The target is a zinc finger/thioredoxin putative domain-containing protein from Gammaproteobacteria.

Target sequence: MSNKRVMRWIGAGKSIATDPSVKVLCPVCQKVYLKVRDIPNENNPSEVERQMLCDKCGAFNVLRLTR

Starting nanobody, numbered sequentially along the chain: EVKLVESGGGLVQPGGSLRLSCAASGSTFIYLLMGWYRQTPGKQRDLVADIYLGGSTKYGDSVKGRFTISRDNTKNTVYLQMNSLKPEDTAVYYCYGLDSNFYFYWGQGTQVTVSS

Co-folded model of the target and the binder:
């Protein structure tokens, strides 16, 4: 049962890493789509943090992308 | 530095087979997911296949039944066995991986051309 949430986060991470505009349901609550925001790293400009947030249940995760 | 290195691409006749390999080096991190995407000029990217750490897989509809993804966790390597190849499978095939720290990596791509 807990393994399914982990698997949903992995799938969400892959989908959003490849296309930040894709609509992916929150892996935790499964009721709303994750909000996606890219935050550039000013101290390491080759790196971008792609934040994934659920506005309904507060679930949060961060992808790390390098150019 | 982590690198994903693809190999096995090339020119093949319709109905033929190829096996792509993608080796991840430079890391002791566990890969939660590895997979393949492909890009055809003038078209959107296609999901080819994903394989999760636990062994479950997902395939794009156009390759289901013809392609098989597998992984060797001892070598941090993912494979794509491509059978019954069609001209429509012509593309650059990109390996990718998502590691346990949620870093996402792309390979540089390998060309597959299916032509008589």
């Amino acid at each position: 049962m807990s393994n399914k949430r982990v698997m949903r986060w992995i799938g969400a991470g892959k989908s959003i890493a490849t296309d930040p505009s894709v609509k992916v349901l929150c892996p935790v609550c499964q009721k709303v789509y994750l909000k996606v925001r890219d935050i550039p790293n000013e101290n390491n400009p080759s790196e971008v943090e792609r934040q994934m947030l659920c506005d309904k249940c507060g679930a949060f995760n961060v992808l790390r992308l390098t150019r | 530095e982590v690198k994903l290195v693809e190999s096995g691409g090339g020119l093949v006749q319709p109905g033929g087979s190829l096996r792509l390999s993608c080796a991840a080096s430079g890391s002791t991190f566990i890969y939660l997911l590895m997979g393949w995407y492909r890009q055809t000029p003038g078209k959107q990217r296609d999901l080819v296949a994903d394989i999760y750490l636990g062994g479950s897989t997902k395939y794009g509809d156009s390759v289901k039944g013809r392609f098989t993804i597998s992984r060797d966790n001892t070598k941090n390597t993912v494979y794509l066995q491509m059978n019954s190849l069609k001209p429509e499978d012509t593309a650059v095939y990109y390996c990718y991986g998502l590691d346990s720290n949620f870093y996402f990596y792309w390979g540089q791509g390998t060309q597959v051309t299916v032509s008589s």

All structures and binding outcomes here come from computation, and none has been measured.

The first candidate makes the edit F102H in CDR3 of the starting nanobody, which serves as the template. The binder's Phe102 rests against the target's Met52, Asn61 and Leu63, and forms a backbone hydrogen bond with Arg64. Predicted affinity falls sharply. The variant cannot be placed reliably on the target, so its contacts are unknown. Histidine is smaller and more polar, and probably covers this largely greasy patch poorly.

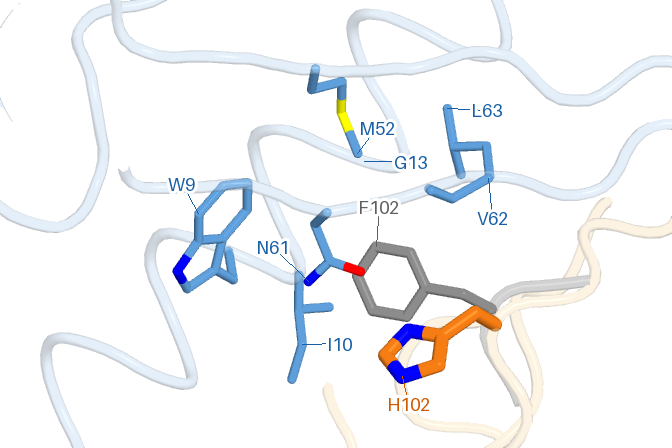
F102H overlaid on the template's pose near target Met52, Asn61 and Leu63, with the old side chain gray, the new one orange and target residues blue. These views use one predicted model apiece and draw its polar contacts as dashes; the text counts only contacts that most of the models share.

L33K changes a CDR1 leucine that touches the target's Ile10 and Lys14. This candidate is expected to be a much weaker binder, and its position on the target is uncertain. The edit likely puts a positive charge beside that of Lys14 while taking a hydrophobic partner away from Ile10.

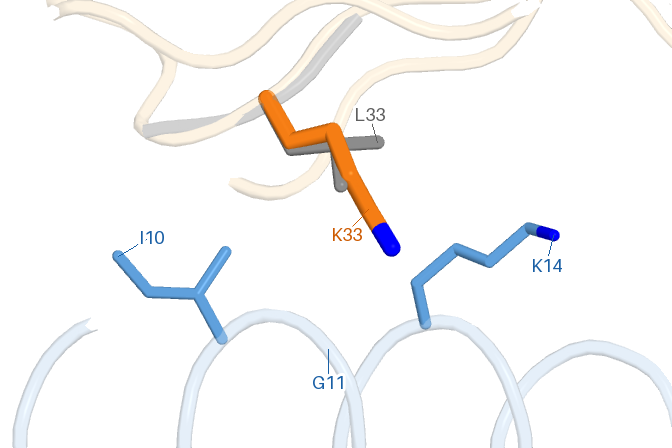
L33K overlaid on the template's pose, with target Ile10, Gly11 and Lys14.

F102Q puts glutamine in place of the ring that lies on the target's Met52, Asn61 and Leu63. It scores far below the template in the prediction, with no dependable binding arrangement. A flexible, polar amide is presumably a poor substitute for a broad nonpolar face.

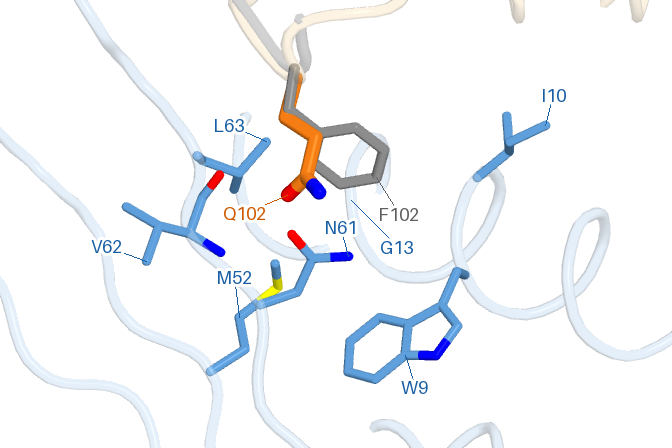
F102Q overlaid on the template's pose, near target Met52, Asn61 and Leu63.

With F102L, the same phenylalanine gives way to a hydrophobic side chain without a ring. The edit is predicted to be strongly deleterious, and the model settles on no clear complex. Hydrophobicity alone seems insufficient here, so size or flatness may matter too.

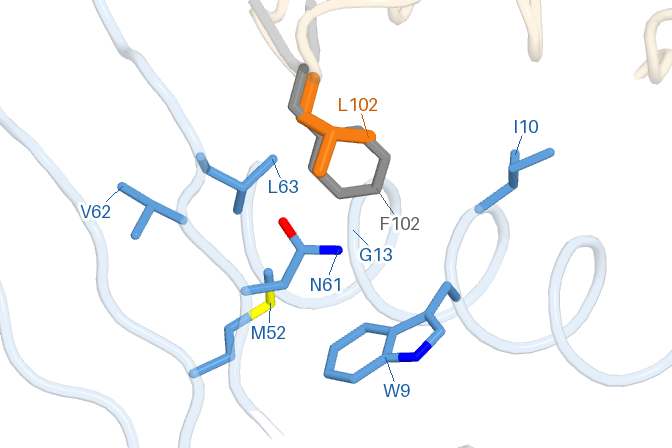
F102L overlaid on the template's pose, near target Met52, Asn61 and Leu63.

The next candidate combines D50Q with F102Q. Besides changing the ring at 102, it replaces the CDR2 aspartate that forms a salt bridge with the target's Lys14. It comes out far behind in the prediction and cannot be positioned with confidence. Losing the salt bridge could be costly, but F102Q already causes a large drop alone, so the effect of D50Q stays unknown.

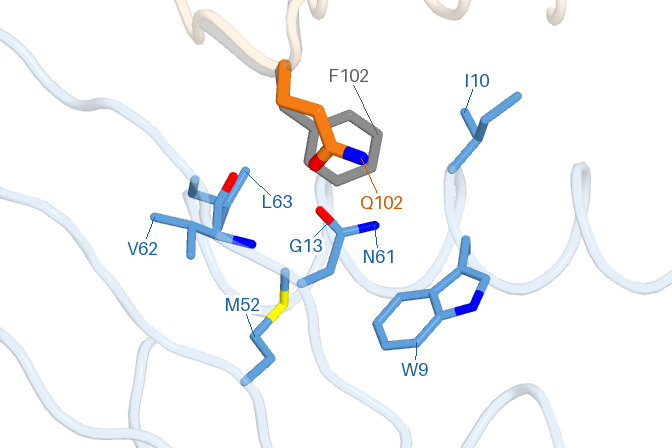
F102Q from the double edit, overlaid on the template's pose near target Met52, Asn61 and Leu63.

F102I offers the target's Met52, Asn61 and Leu63 an isoleucine instead of Phe102. Predicted affinity falls steeply, and no trustworthy structure of the complex emerges. Isoleucine branches close to the backbone and, like leucine, probably cannot span the surface that the ring covers.

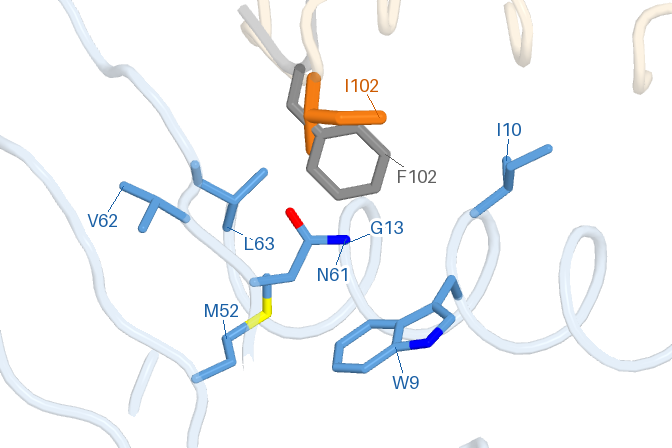
F102I overlaid on the template's pose, near target Met52, Asn61 and Leu63.

Y96Q alters the CDR3 tyrosine that lies against the target's Lys14. A much weaker binder is expected, and the placement of the nanobody is unreliable. An aromatic ring can shelter a lysine's hydrocarbon stem and attract its charge, support that glutamine may fail to supply.

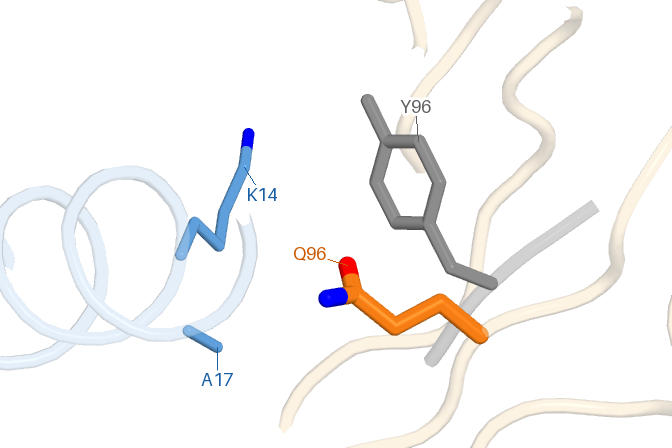
Y96Q, with target Lys14 and Ala17.

F102Y and F104M arrive together. The binder's Phe102 covers Met52, Asn61 and Leu63, while its Phe104 contacts Lys14, Ala17, Thr18 and Leu65, and both make backbone hydrogen bonds with the target's Arg64. The pair is predicted to be highly deleterious, leaving the binding mode unresolved. The added hydroxyl at 102, the missing ring at 104, or both could be responsible.

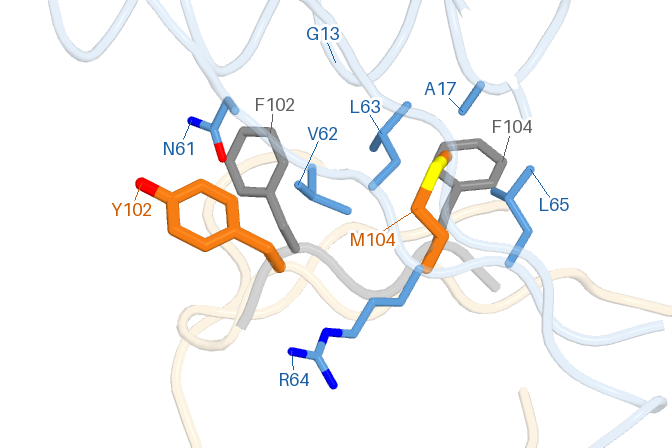
F102Y and F104M overlaid on the template's pose, near target Ala17, Leu63, Arg64 and Leu65.

Another candidate pairs Y52D with Y103K. The binder's Tyr52, in CDR2, touches the target's Met7 and Ile10, and its Tyr103, in CDR3, leans on Arg64. The prediction puts this variant far behind, without a credible docked structure. Aspartate would bring a charge to nonpolar neighbors and lysine could repel Arg64, but the two effects cannot be separated.

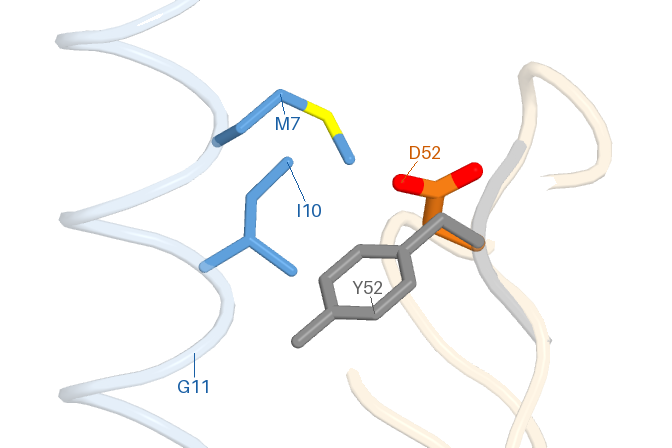
Y52D overlaid on the template's pose, with target Met7, Ile10 and Gly11.

L98F enlarges a CDR3 leucine that contacts the target's Ile10. Predicted affinity falls. The new ring still meets Ile10 and also reaches Leu63, but the binder's Tyr52 loses touch with Ile10, and its Phe102 with Leu63. The extra bulk appears to displace its neighbors, so a residue can gain contact at the expense of the whole interface.

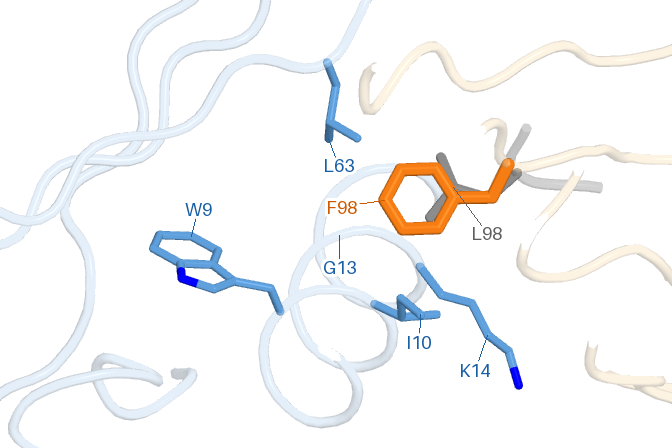
L98F, with target Trp9, Ile10, Lys14 and Leu63.

Y31F and Y103F each remove a tyrosine hydroxyl. Tyr31 in CDR1 has no consistent contact with the target, whereas Tyr103 rests on its Arg64. This candidate comes out ahead in the prediction and becomes the template, carrying both edits forward. Phe31 remains without a steady partner, Phe103 stays on Arg64, and the neighboring Phe102 trades the target's Asn61 for Gly13. CDR3 may sit a little differently, but the contacts do not clearly explain the gain, and neither edit can be credited alone.

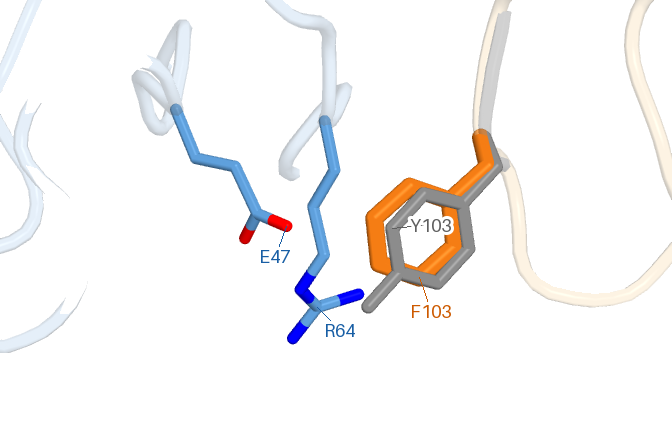
Y103F, with target Glu47 and Arg64.

F102W replaces the phenylalanine that now touches the target's Gly13, Met52 and Leu63. Predicted affinity rises, and the edit joins the template. Trp102 keeps Gly13, Leu63 and the backbone hydrogen bond to Arg64, gives up Met52, and picks up Trp9, Ile10 and Asn61. Its larger ring system seems to bridge the target's helix and strand, helped by the room that glycine leaves. A need for a broad, flat, mostly nonpolar group would also account for the results with histidine, glutamine, leucine and isoleucine.

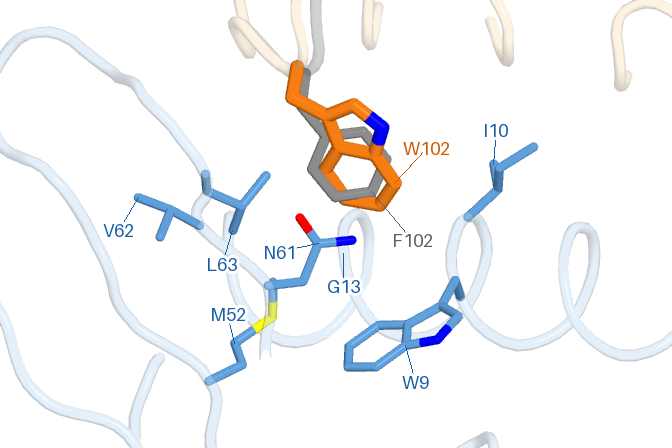
F102W, with target Trp9, Ile10, Gly13, Asn61 and Leu63.

Y52S comes with F104L in the next candidate. In the template, Tyr52 covers the target's Met7 and Ile10, while Phe104 meets Lys14, Ala17 and Thr18 and bonds to the Arg64 backbone. The variant is expected to bind far more weakly, and its orientation on the target is uncertain. Both edits replace a ring with something smaller, plausibly uncovering the helix, though their shares of the loss are unknown.

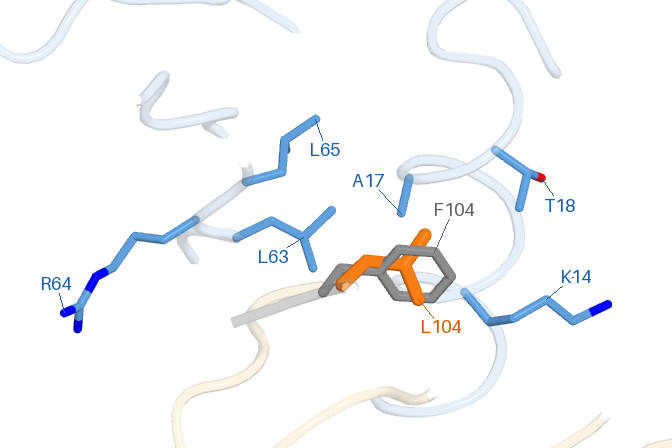
F104L overlaid on the template's pose, near target Lys14, Ala17, Thr18 and Arg64.

F103E introduces a negative charge where the template's Phe103 lies against the target's Glu47, Arg64 and Leu65. It scores far below the template in the prediction, and no reliable complex is found. Although glutamate could in principle pair with Arg64, it may be repelled by Glu47, and it lacks a flat face to lay along the arginine.

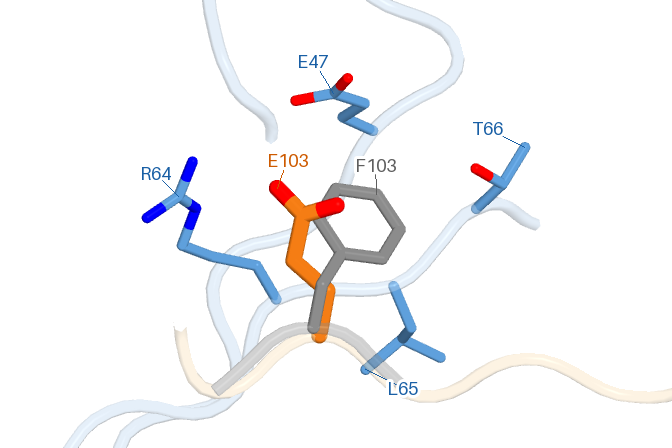
F103E overlaid on the template's pose, with target Glu47, Arg64, Leu65 and Thr66.

L32F and L98I change binder leucines in CDR1 and CDR3 that both touch the target's Ile10. Together they are predicted to be severely deleterious, with no well-defined placement. Both replacements are hydrophobic, which suggests that shape matters around Ile10. Either the added bulk at 32 or the shifted branch at 98 might spoil the fit.

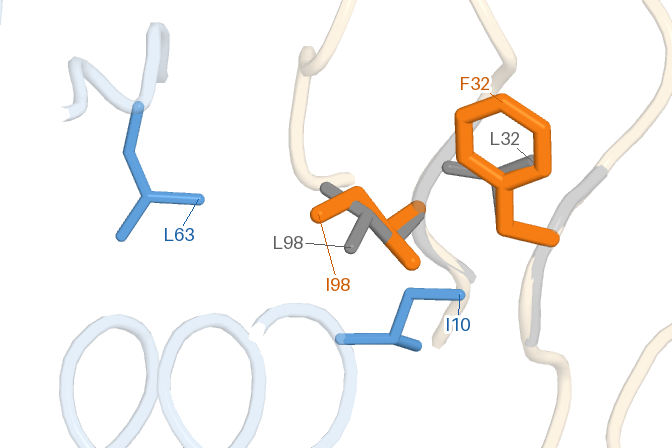
L32F and L98I overlaid on the template's pose, with target Ile10 and Leu63.

L33I swaps the leucine beside the target's Ile10 and Lys14 for its isomer. The candidate is expected to be a stronger binder and becomes the template. Ile33 retains both contacts. The binder's framework residue Tyr37 gains a hydrogen bond to Lys14 and nestles against Lys14 and Thr18, while its Leu98 leaves Ile10. Unlike lysine, isoleucine keeps the site nonpolar, and its shape may let the target's helix settle closer to the framework.

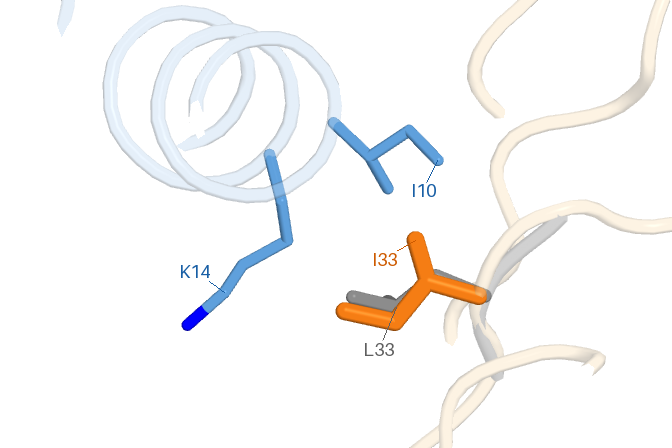
L33I, with target Ile10 and Lys14.

Y96S shortens the tyrosine that flanks the target's Lys14. This candidate falls behind the template in the prediction. Ser96 makes no lasting contact with the target, which supports the idea that the ring helps hold Lys14. The contacts do not explain why the drop is milder than with glutamine, which was tried on an earlier template.

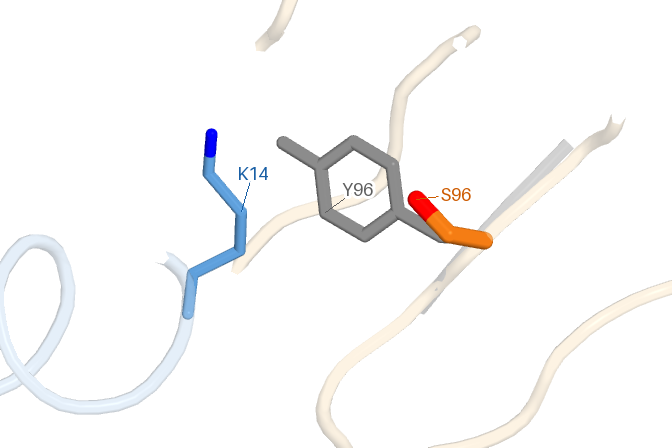
Y96S, with target Lys14.

S56G removes the side chain of a CDR2 serine that only grazes the target's Met7. The edit is predicted to be neutral, and the template stays as it is. Gly56 has no consistent target contact, so this position at the rim probably contributes little.

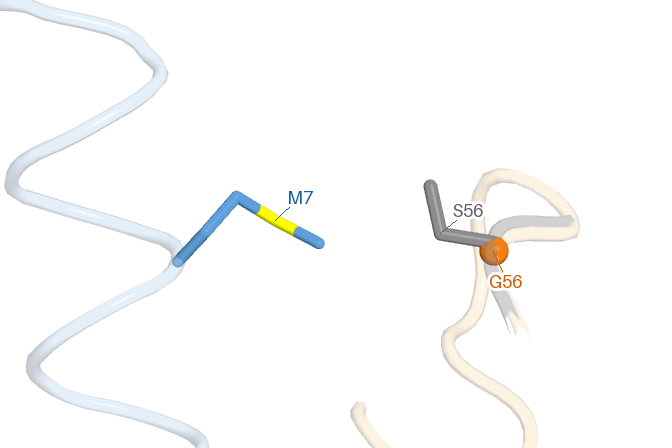
S56G, with target Met7.

The best design overall carries Y31F, L33I, F102W and Y103F. It scores far above the starting nanobody in the prediction, and its interface is modelled with confidence.

Final sequence: EVKLVESGGGLVQPGGSLRLSCAASGSTFIFLIMGWYRQTPGKQRDLVADIYLGGSTKYGDSVKGRFTISRDNTKNTVYLQMNSLKPEDTAVYYCYGLDSNWFFYWGQGTQVTVSS

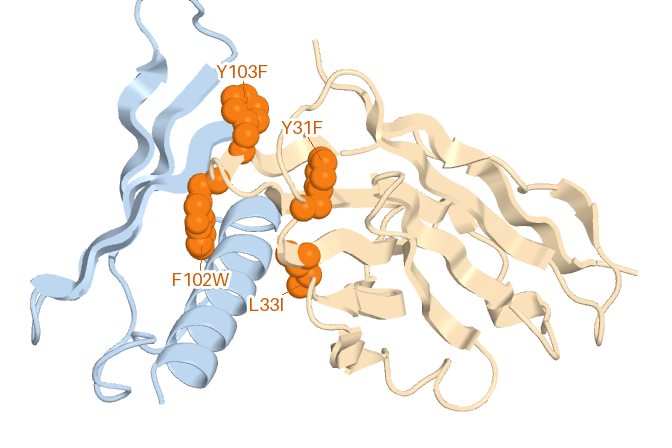
The final complex, with the target pale blue, the binder pale orange and the side chains that differ from the start as orange spheres.

For this target, the predictions favor a binder that covers the helical surface from Met7 to Thr18 while pairing its CDR3 backbone with the strand at Arg64. Binder position 102 links these regions and prefers a large aromatic side chain, with tryptophan the best of those tried. Smaller aliphatic or polar residues there are strongly disfavored. Phe104 shares the backbone pairing and covers the helix, and position 103 suits an uncharged ring against Arg64, with glutamate best avoided.

The target's Lys14 is held by the binder's Asp50 salt bridge, Tyr37 hydrogen bond and Tyr96 ring, with Tyr37 and Trp106 also covering nearby Thr18. The predictions favor keeping the ring at 96 and placing isoleucine at 33, where lysine is poorly tolerated. Around the target's Ile10 and Leu63, they favor closely fitting, largely nonpolar side chains: Leu32, Ile33, Tyr52 and Leu98, without the bulk of phenylalanine at 98.

Leu32, Asp50, Tyr52 and Phe104 were changed only alongside other edits, so the case for keeping them rests mainly on their modelled contacts, as it does for the unedited Tyr37 and Trp106. Position 56 accepts serine or glycine about equally. Across the core of the interface, the predictions argue against introducing charges or trading aromatic rings for smaller side chains.